Interviewer: The target is a phosphatidylethanolamine-binding protein from the Asgard group, or possibly one domain of it: MRLWSNDFTEGQPIPDQCAHENENTSPHLEWDDAPVGTRSFALICSDSDARKKGWLHWLVHGIPSEVREISSGAPVPGIEVENDFGKATWCGPAPRSGTHRYFFTLYALSVPSLEGVKKTDFKKLCEKYSIDSADTMGVYTKK

The starting design is a 74-residue minibinder: MPELTPEQEALLAEQERRIEEWAAEGLSSDEIRRRARRLQREEAISLPVEVFLVIEERLVAFFKEVVGEDLRSR

The two are predicted to dock like this:
């Protein structure tokens, strides 16, 4: 499985319009090579440079198994879970200082959704039901 | 740009050696890319972001030299 964005190249800056303090536009994401047996996808966006355990920016599960793309700024075809901003939506990059790495991880799941999942168990349940995963990374610098 | 410490240079050199080894073993460019990206993520993610980005840039150049392709490619 491969994951990419048309809005930024691997390891390169995430556009300013995606940032939390700007337009807060969710980035385009696209993937391919999902394994046979995929019942849904789940997505995590985290800032790996914030706090010891990272900072969660986007938590989505129950993306239908036929979906291969989330368009920039579009409603995600899935169930959004409350992130570390206290919101069940994309909250864009908001580094307090310097440059932070933002990891997007897509899980191909053997179940149709993570019913009843909360922020604290989200990654654990993704890993429990994962049959494949892929990630991509962009950076954002405090303006 | 930060100067890599001797330990960080050794990390980069080991990743470069692994890429050369996989190319010599006849692995496809897609498989070498997948392994190289995973190795960088597992071994370099704990480094300061500026150091991580320097290592990535040097690995992109090295990968192009040895494999003939872009490490950042899809």
């Amino acid at each position: 499985m491969r994951l990419w964005s048309n809005d930024f190249t691997e390891g390169q800056p995430i556009p300013d319009q995606c940032a939390h303090e700007n337009e807060n536009t969710s980035p385009h994401l696209e993937w391919d090579d999902a394994p046979v047996g995929t019942r849904s996808f789940a997505l995590i966006c985290s800032d790996s440079d914030a706090r010891k355990k990272g900072w969660l920016h986007w938590l989505v599960h129950g993306i239908p198994s036929e979906v291969r793309e989330i368009s920039s700024g579009a409603p995600v075809p899935g169930i959004e879970v409350e992130n570390d901003f206290g919101k069940a939506t994309w909250c864009g990059p908001a580094p307090r200082s310097g440059t932070h790495r933002y990891f997007f991880t897509l899980y191909a799941l053997s179940v149709p959704s993570l019913e009843g999942v909360k922020k604290t168990d989200f990654k654990k349940l993704c890993e429990k039901y994962s049959i494949d995963s892929a990630d991509t990374m962009g950076v954002y610098t405090k303006k | 740009m930060p100067e890599l410490t001797p330990e960080q240079e050794a990390l980069l050199a080991e990743q470069e050696r692994r890429i050369e080894e996989w190319a010599a073993e006849g692995l496809s460019s897609d498989e070498i890319r997948r392994r190289a990206r995973r190795l960088q993520r597992e071994e370099a993610i704990s480094l300061p972001v500026e150091v991580f980005l320097v290592i990535e840039e040097r690995l992109v150049a090295f990968f192009k030299e040895v494999v003939g392709e872009d490490l950042r490619s899809r």

Where does the binder sit?

Designer: Its second and third helices and nearby loops lie against target strands carrying Arg2, Trp4, Thr99, Arg101, Phe103, Asp135, Met137 and Val139, and against a target loop running from Thr9 to Gln12. Every structure and outcome here is a computed prediction, with no laboratory measurement behind it. Each variant is compared with the reference, meaning the best design so far.

Interviewer: Binder Val49, in helix 3, rests against target Thr99 and Arg101. How does V49N affect the favourability of binding?

Designer: It is predicted to fall sharply. The variant cannot be placed reliably on the target, so its contacts are unknown. A polar amide is probably a poor substitute for valine's methyl groups against the nonpolar parts of those side chains.

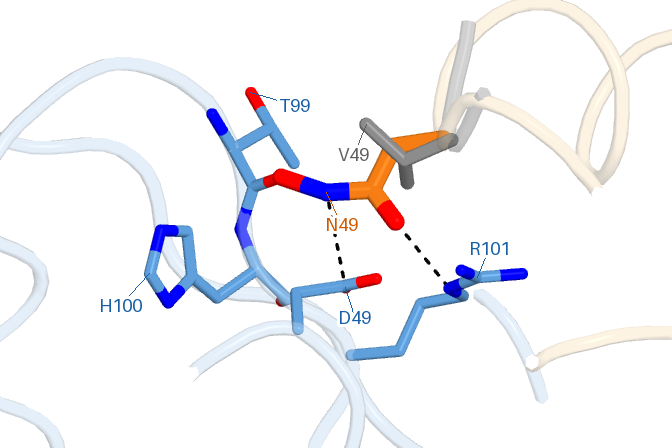
V49N, with the old side chain in gray, the new one in orange, and target Asp49, Thr99, His100 and Arg101 in blue. Each close-up shows one of several predicted models, with close polar atoms joined by dashes; the text follows the consensus of the predictions, so the two can differ.

Interviewer: Arg74, the binder's last residue, has a backbone hydrogen bond with target Arg2, lies against Trp4 and hydrogen-bonds to Asn6. With R74Y, would binding get stronger?

Designer: Yes, much stronger in the prediction, and this variant becomes the reference. Tyr74 lies against target Arg2, which gains a salt bridge with binder Asp30, while binder Arg37 settles against target Glu10. Removing a positive charge beside Arg2 may help, and an aromatic ring is a good partner for arginine.

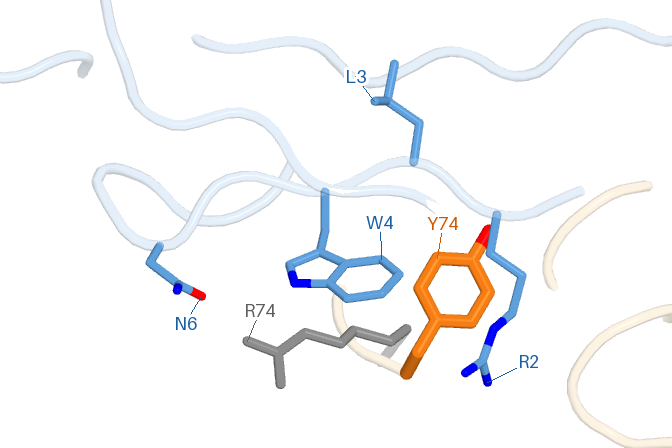
R74Y, shown with target Arg2, Leu3, Trp4 and Asn6.

Interviewer: Binder Leu53, in helix 3, only grazes target Gly11 and Val139. Does L53A make the binder stick better?

Designer: No, predicted binding is far worse, and no dependable arrangement of the complex emerges. Such light contacts hardly explain that. Leucine may fill space at the interface or support the binder's own fold.

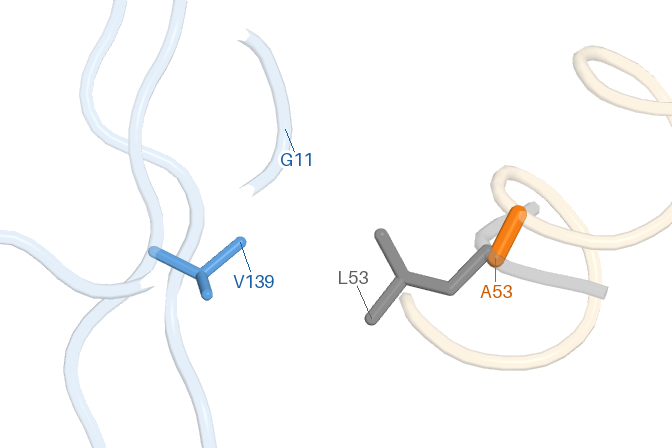
L53A, shown with target Gly11 and Val139.

Interviewer: Binder Arg37, in helix 2, lies against target Glu10, forms a salt bridge with it and hydrogen-bonds to the backbone of Asp135. What does R37N do to the strength of the complex?

Designer: It is expected to weaken it greatly, and the binder's position becomes uncertain. Asparagine has no charge to offer Glu10 and is probably too short to span both partners.

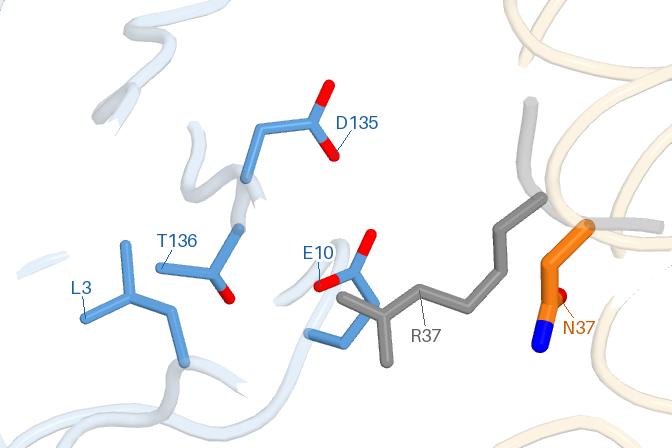
R37N, shown with target Leu3, Glu10, Asp135 and Thr136.

Interviewer: Binder Phe52, in helix 3, presses against target Arg101 and Met137. Would F52W be preferred over the reference?

Designer: No, the reference is predicted to bind far better. Tryptophan reaches the same partners, but binder Ile45 loses its packing with target Phe103, and binder Arg72 loses its hydrogen bond to the backbone of target Glu10. The larger ring may keep neighbouring parts of the interface from closing.

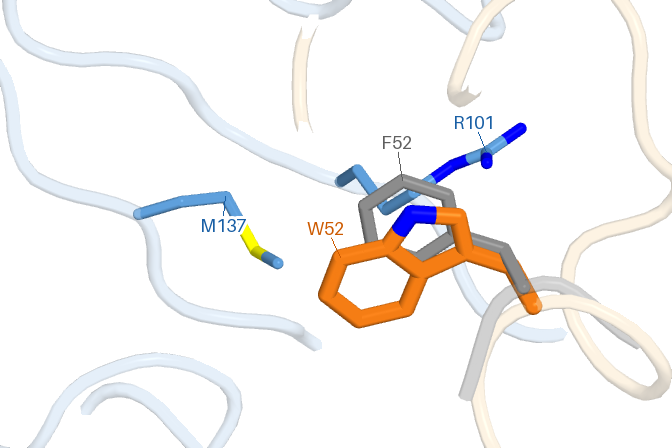
F52W, shown with target Arg101 and Met137.

Interviewer: Back to binder Leu53 and its light touch on target Gly11 and Val139. Does L53Y leave binding better or worse?

Designer: Far worse, as modelled, with no trustworthy placement of the binder. A rigid ring with a polar tip may not fit there. Taken with alanine, this suggests the position is sensitive to both too much bulk and too little.

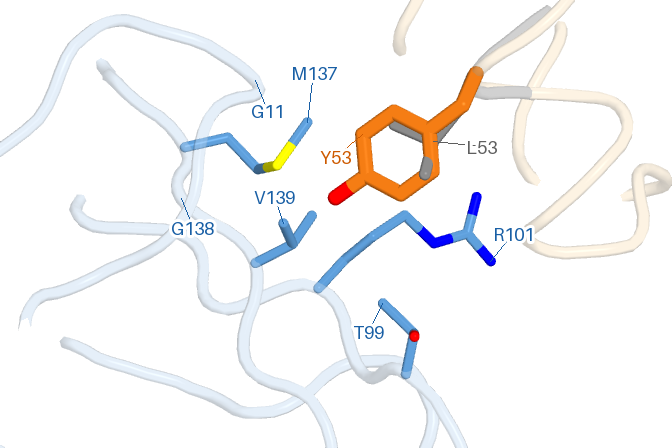
L53Y laid onto the earlier design's pose, with target Gly11, Thr99, Arg101, Met137, Gly138 and Val139.

Interviewer: Arg72, in the binder's tail, lies along target Thr9 and Glu10 and hydrogen-bonds to the Glu10 backbone. How does R72N affect the favourability of binding?

Designer: The computed favourability goes down. Asn72 still touches Glu10 but loses Thr9 and the hydrogen bond. Elsewhere, binder Asp30 loses its bridge to target Arg2, and binder Arg37 trades packing against Glu10 for a bridge to target Asp135. The shorter side chain probably covers this loop less well.

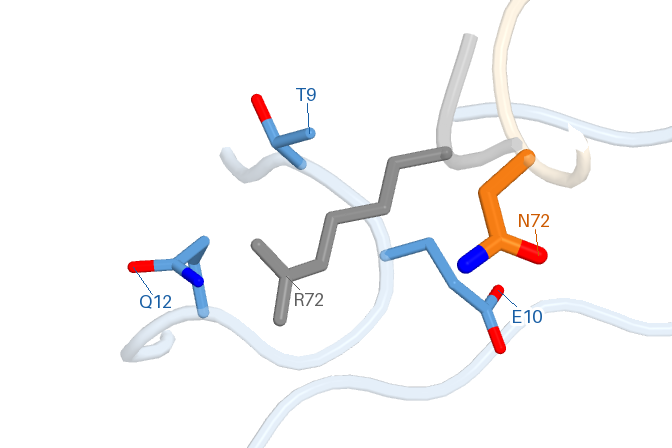
R72N, shown with target Thr9, Glu10 and Gln12.

Interviewer: Binder Glu56, in helix 3, sits near target Glu10, which is also negative. With E56N, would binding get stronger?

Designer: No, it is predicted to weaken. Asn56 finds no lasting partner. Binder Ala44 takes over from Ile45 against target Arg101 and Phe103, and binder Arg72 loses its bond to the Glu10 backbone. Removing the repulsion is apparently not enough when the replacement offers the target nothing.

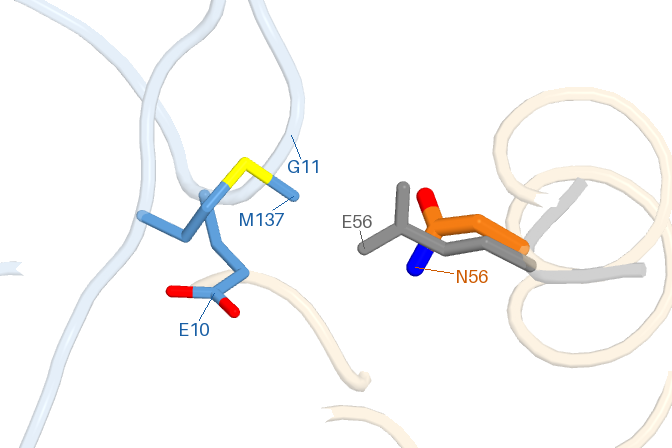
E56N, shown with target Glu10, Gly11 and Met137.

Interviewer: Binder Arg41, in helix 2, rests on target Phe103 and Asp135 and forms a salt bridge with the aspartate. Does R41K make the binder stick better?

Designer: No, modelled binding is much worse, and the complex has no convincing geometry. Lysine keeps the charge, so the position probably depends on arginine's flat guanidinium group, which can lie against a ring while donating hydrogen bonds.

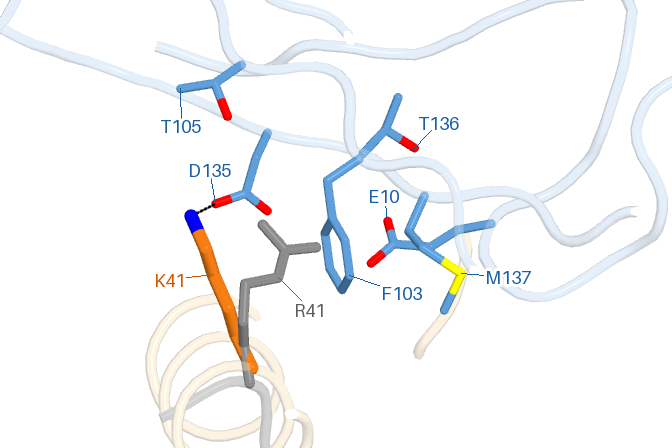
R41K, shown with target residues including Glu10, Phe103, Thr105 and Asp135.

Interviewer: At that same arginine, against target Phe103 and Asp135, what does R41Q do to the strength of the complex?

Designer: It weakens it greatly in the prediction. Gln41 still touches Phe103, but the salt bridge becomes a hydrogen bond and the binder shifts. Its Arg37 and Arg38 gain bridges to target Asp135 and Glu127 respectively, while its Asp30 loses target Arg2. Together with lysine, this suggests that charge and shape are both needed.

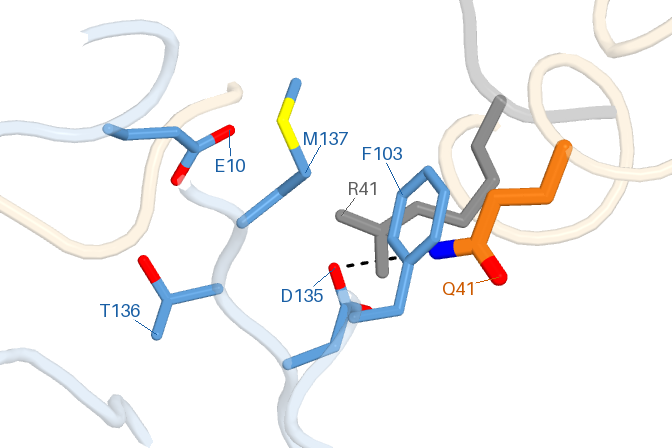
R41Q, shown with target Glu10, Phe103, Asp135, Thr136 and Met137.

Interviewer: Return to binder Arg72, on target Thr9 and Glu10. Would R72F be preferred over the reference?

Designer: No, neither is predicted to bind better, so arginine stays. Phe72 lies against Glu10 without the hydrogen bond. Binder Arg37 moves its salt bridge from Glu10 to target Asp135, and binder Asp30 loses its bridge to target Arg2. Since phenylalanine holds level where asparagine does not, a large packing surface may make up for the missing bond.

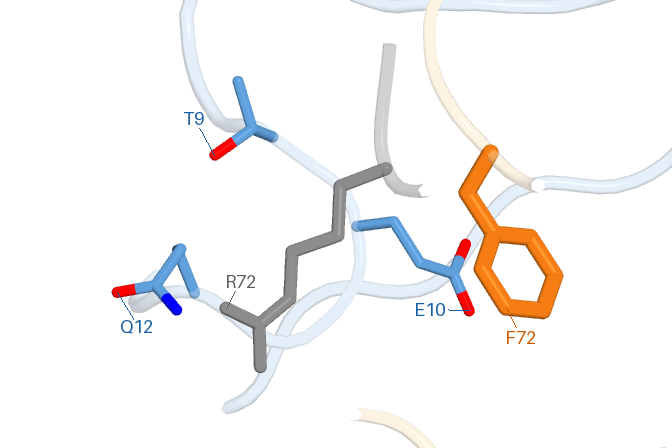
R72F, shown with target Thr9, Glu10 and Gln12.

Interviewer: Binder Val49 touches target Thr99 and Arg101. Does V49A leave binding better or worse?

Designer: Worse, as computed. Ala49 keeps Arg101 but no longer reaches Thr99, and binder Arg37 loses its bond to the backbone of target Asp135. The loss is milder than with asparagine, which suggests that a small nonpolar group is tolerated better than a polar one.

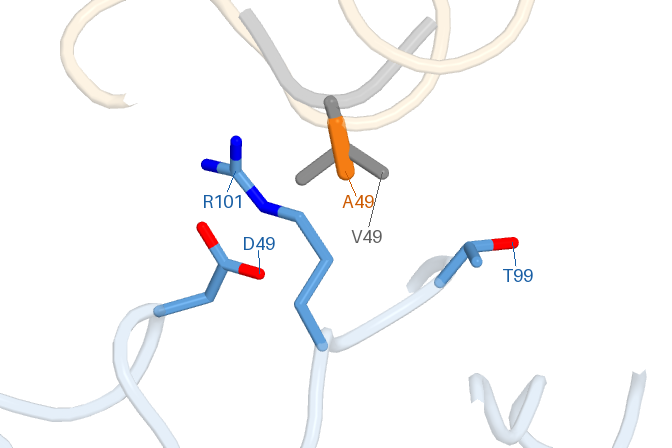
V49A, shown with target Asp49, Thr99 and Arg101.

Interviewer: Binder Asp30, in helix 2, forms a salt bridge with target Arg2. With D30N, would binding get stronger?

Designer: No, it is expected to weaken. Asn30 has no persistent contact with the target. Binder Arg37 gains a bridge to target Asp135, but both it and binder Arg72 lose some hold on target Glu10. Asparagine is nearly the same size as aspartate, so the missing charge is the likely cause.

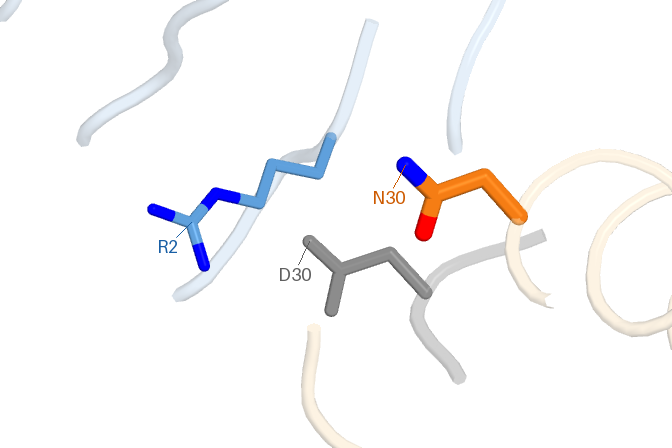
D30N, shown with target Arg2.

Interviewer: Binder Leu53 brushes target Gly11 and Val139. Does L53M make the binder stick better?

Designer: No, predicted binding is worse, though less severely than with alanine or tyrosine. Methionine brushes the same residues, while binder Arg72 loses its bond to the backbone of target Glu10. Similar size and greasiness probably limit the damage, but a flexible chain may fit less snugly than branched leucine.

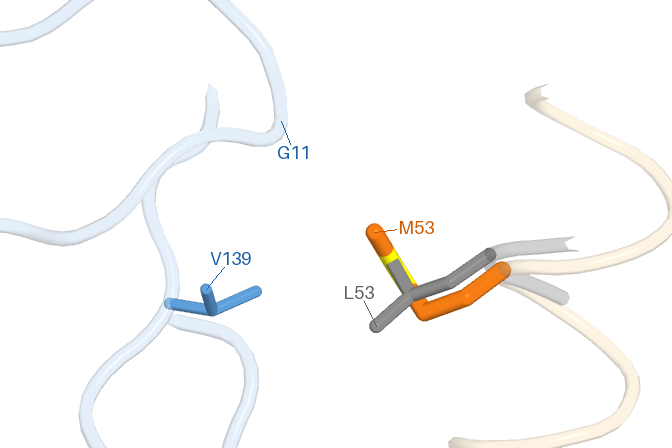
L53M, shown with target Gly11 and Val139.

Interviewer: Take binder Val49 again, against target Thr99 and Arg101. What does V49L do to the strength of the complex?

Designer: The prediction is a large weakening, with no clear seat for the binder. Leucine is nonpolar too, so its extra length or different branching may crowd the site. Of the side chains tried here, valine seems to match best in both size and chemistry.

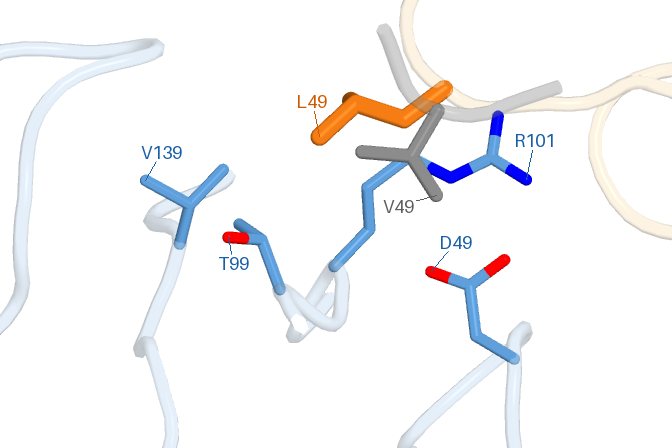
V49L, shown with target Asp49, Thr99, Arg101 and Val139.

Interviewer: Binder Tyr74 lies against target Arg2. Would Y74H be preferred over the reference?

Designer: No, the reference is modelled as binding better. His74 makes a backbone hydrogen bond with target Arg2 and touches Trp4, much as the original arginine does, but binder Asp30 loses its bridge to Arg2. Tyrosine's larger ring may be better at holding Arg2 where the aspartate can reach it.

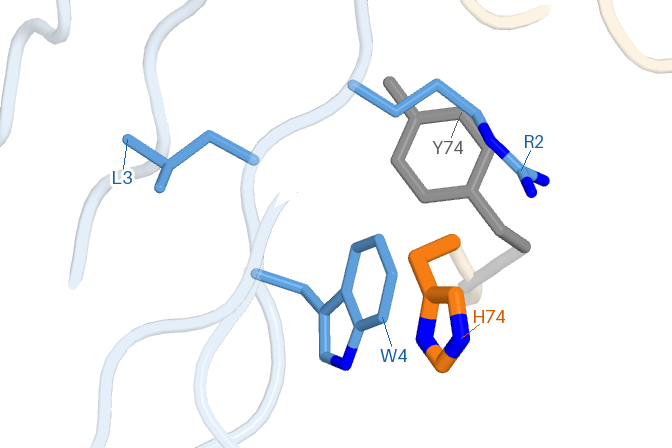
Y74H, shown with target Arg2, Leu3 and Trp4.

Interviewer: Binder Glu56 still has its negative charge near target Glu10. Does E56F leave binding better or worse?

Designer: Better, by prediction, so E56F joins R74Y in the reference. Phe56 rests against Glu10. Binder Arg72 gains a backbone-to-backbone hydrogen bond with Glu10 and a contact with target Gln12, although binder Arg37 loses its bond to the backbone of target Asp135. Asparagine also removes the charge and fares worse, so the ring's packing probably makes the difference.

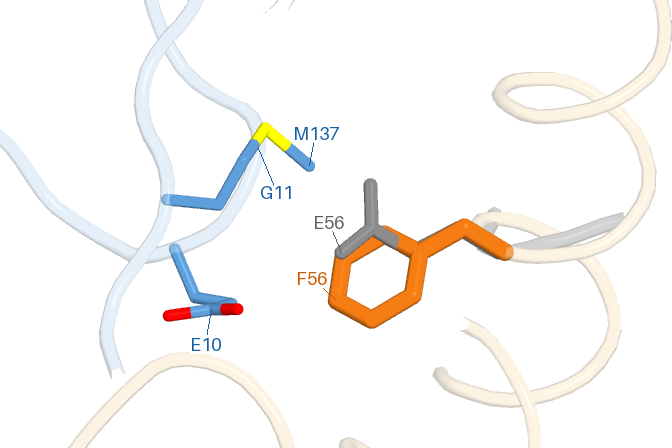
E56F, shown with target Glu10, Gly11 and Met137.

Interviewer: In this reference, binder Tyr74 touches both target Arg2 and Trp4. How does Y74D affect the favourability of binding?

Designer: It drops steeply in the prediction. Asp74 touches Arg2 but loses Trp4, and binder Asp30 loses its packing and salt bridge with Arg2. An acid might seem a natural partner for that arginine, yet no replacement bridge appears. The aromatic surface seems more valuable here than an opposite charge.

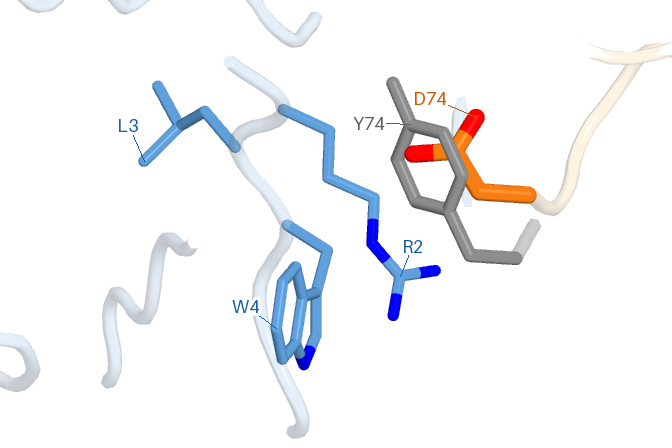
Y74D, shown with target Arg2, Leu3 and Trp4.

Interviewer: Which design comes out best overall?

Designer: E56F+R74Y, which has a confidently modelled interface and is predicted to bind far better than the start: MPELTPEQEALLAEQERRIEEWAAEGLSSDEIRRRARRLQREEAISLPVEVFLVIFERLVAFFKEVVGEDLRSY

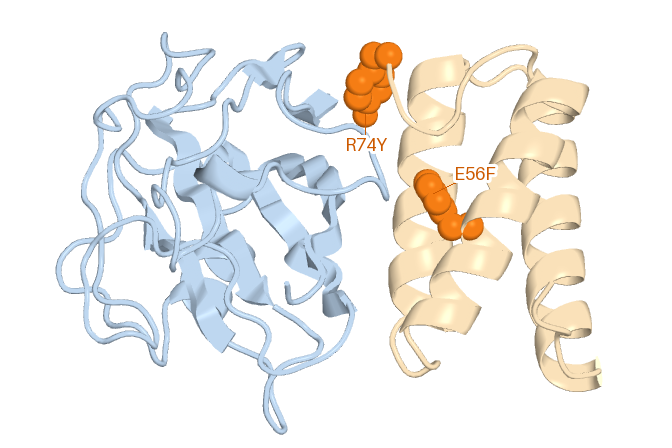
The whole final complex, with the target in pale blue, the binder in pale orange and the E56F+R74Y side chains as orange spheres.

Interviewer: What does this target want from a binder?

Designer: On the binder's helix 2, the predictions favor charged partners: Asp30 for target Arg2, Arg37 for target Glu10, and Arg41 for target Asp135 and Phe103. On helix 3 they favor closely fitted nonpolar side chains: Val49 against target Thr99 and Arg101, Phe52 against target Arg101 and Met137, Leu53 by target Val139, and Phe56 against target Glu10. In the tail they favor tyrosine at 74, against target Arg2 and Trp4, and a large side chain at 72, where arginine and phenylalanine do about equally well.

They argue against neutralizing the helix 2 salt bridges, putting asparagine at 49, 56 or 72, or ending the chain with aspartate. They also argue against resizing positions 49, 52 and 53, or treating lysine as a stand-in for Arg41. On this surface, even conservative mutations can carry a large predicted cost.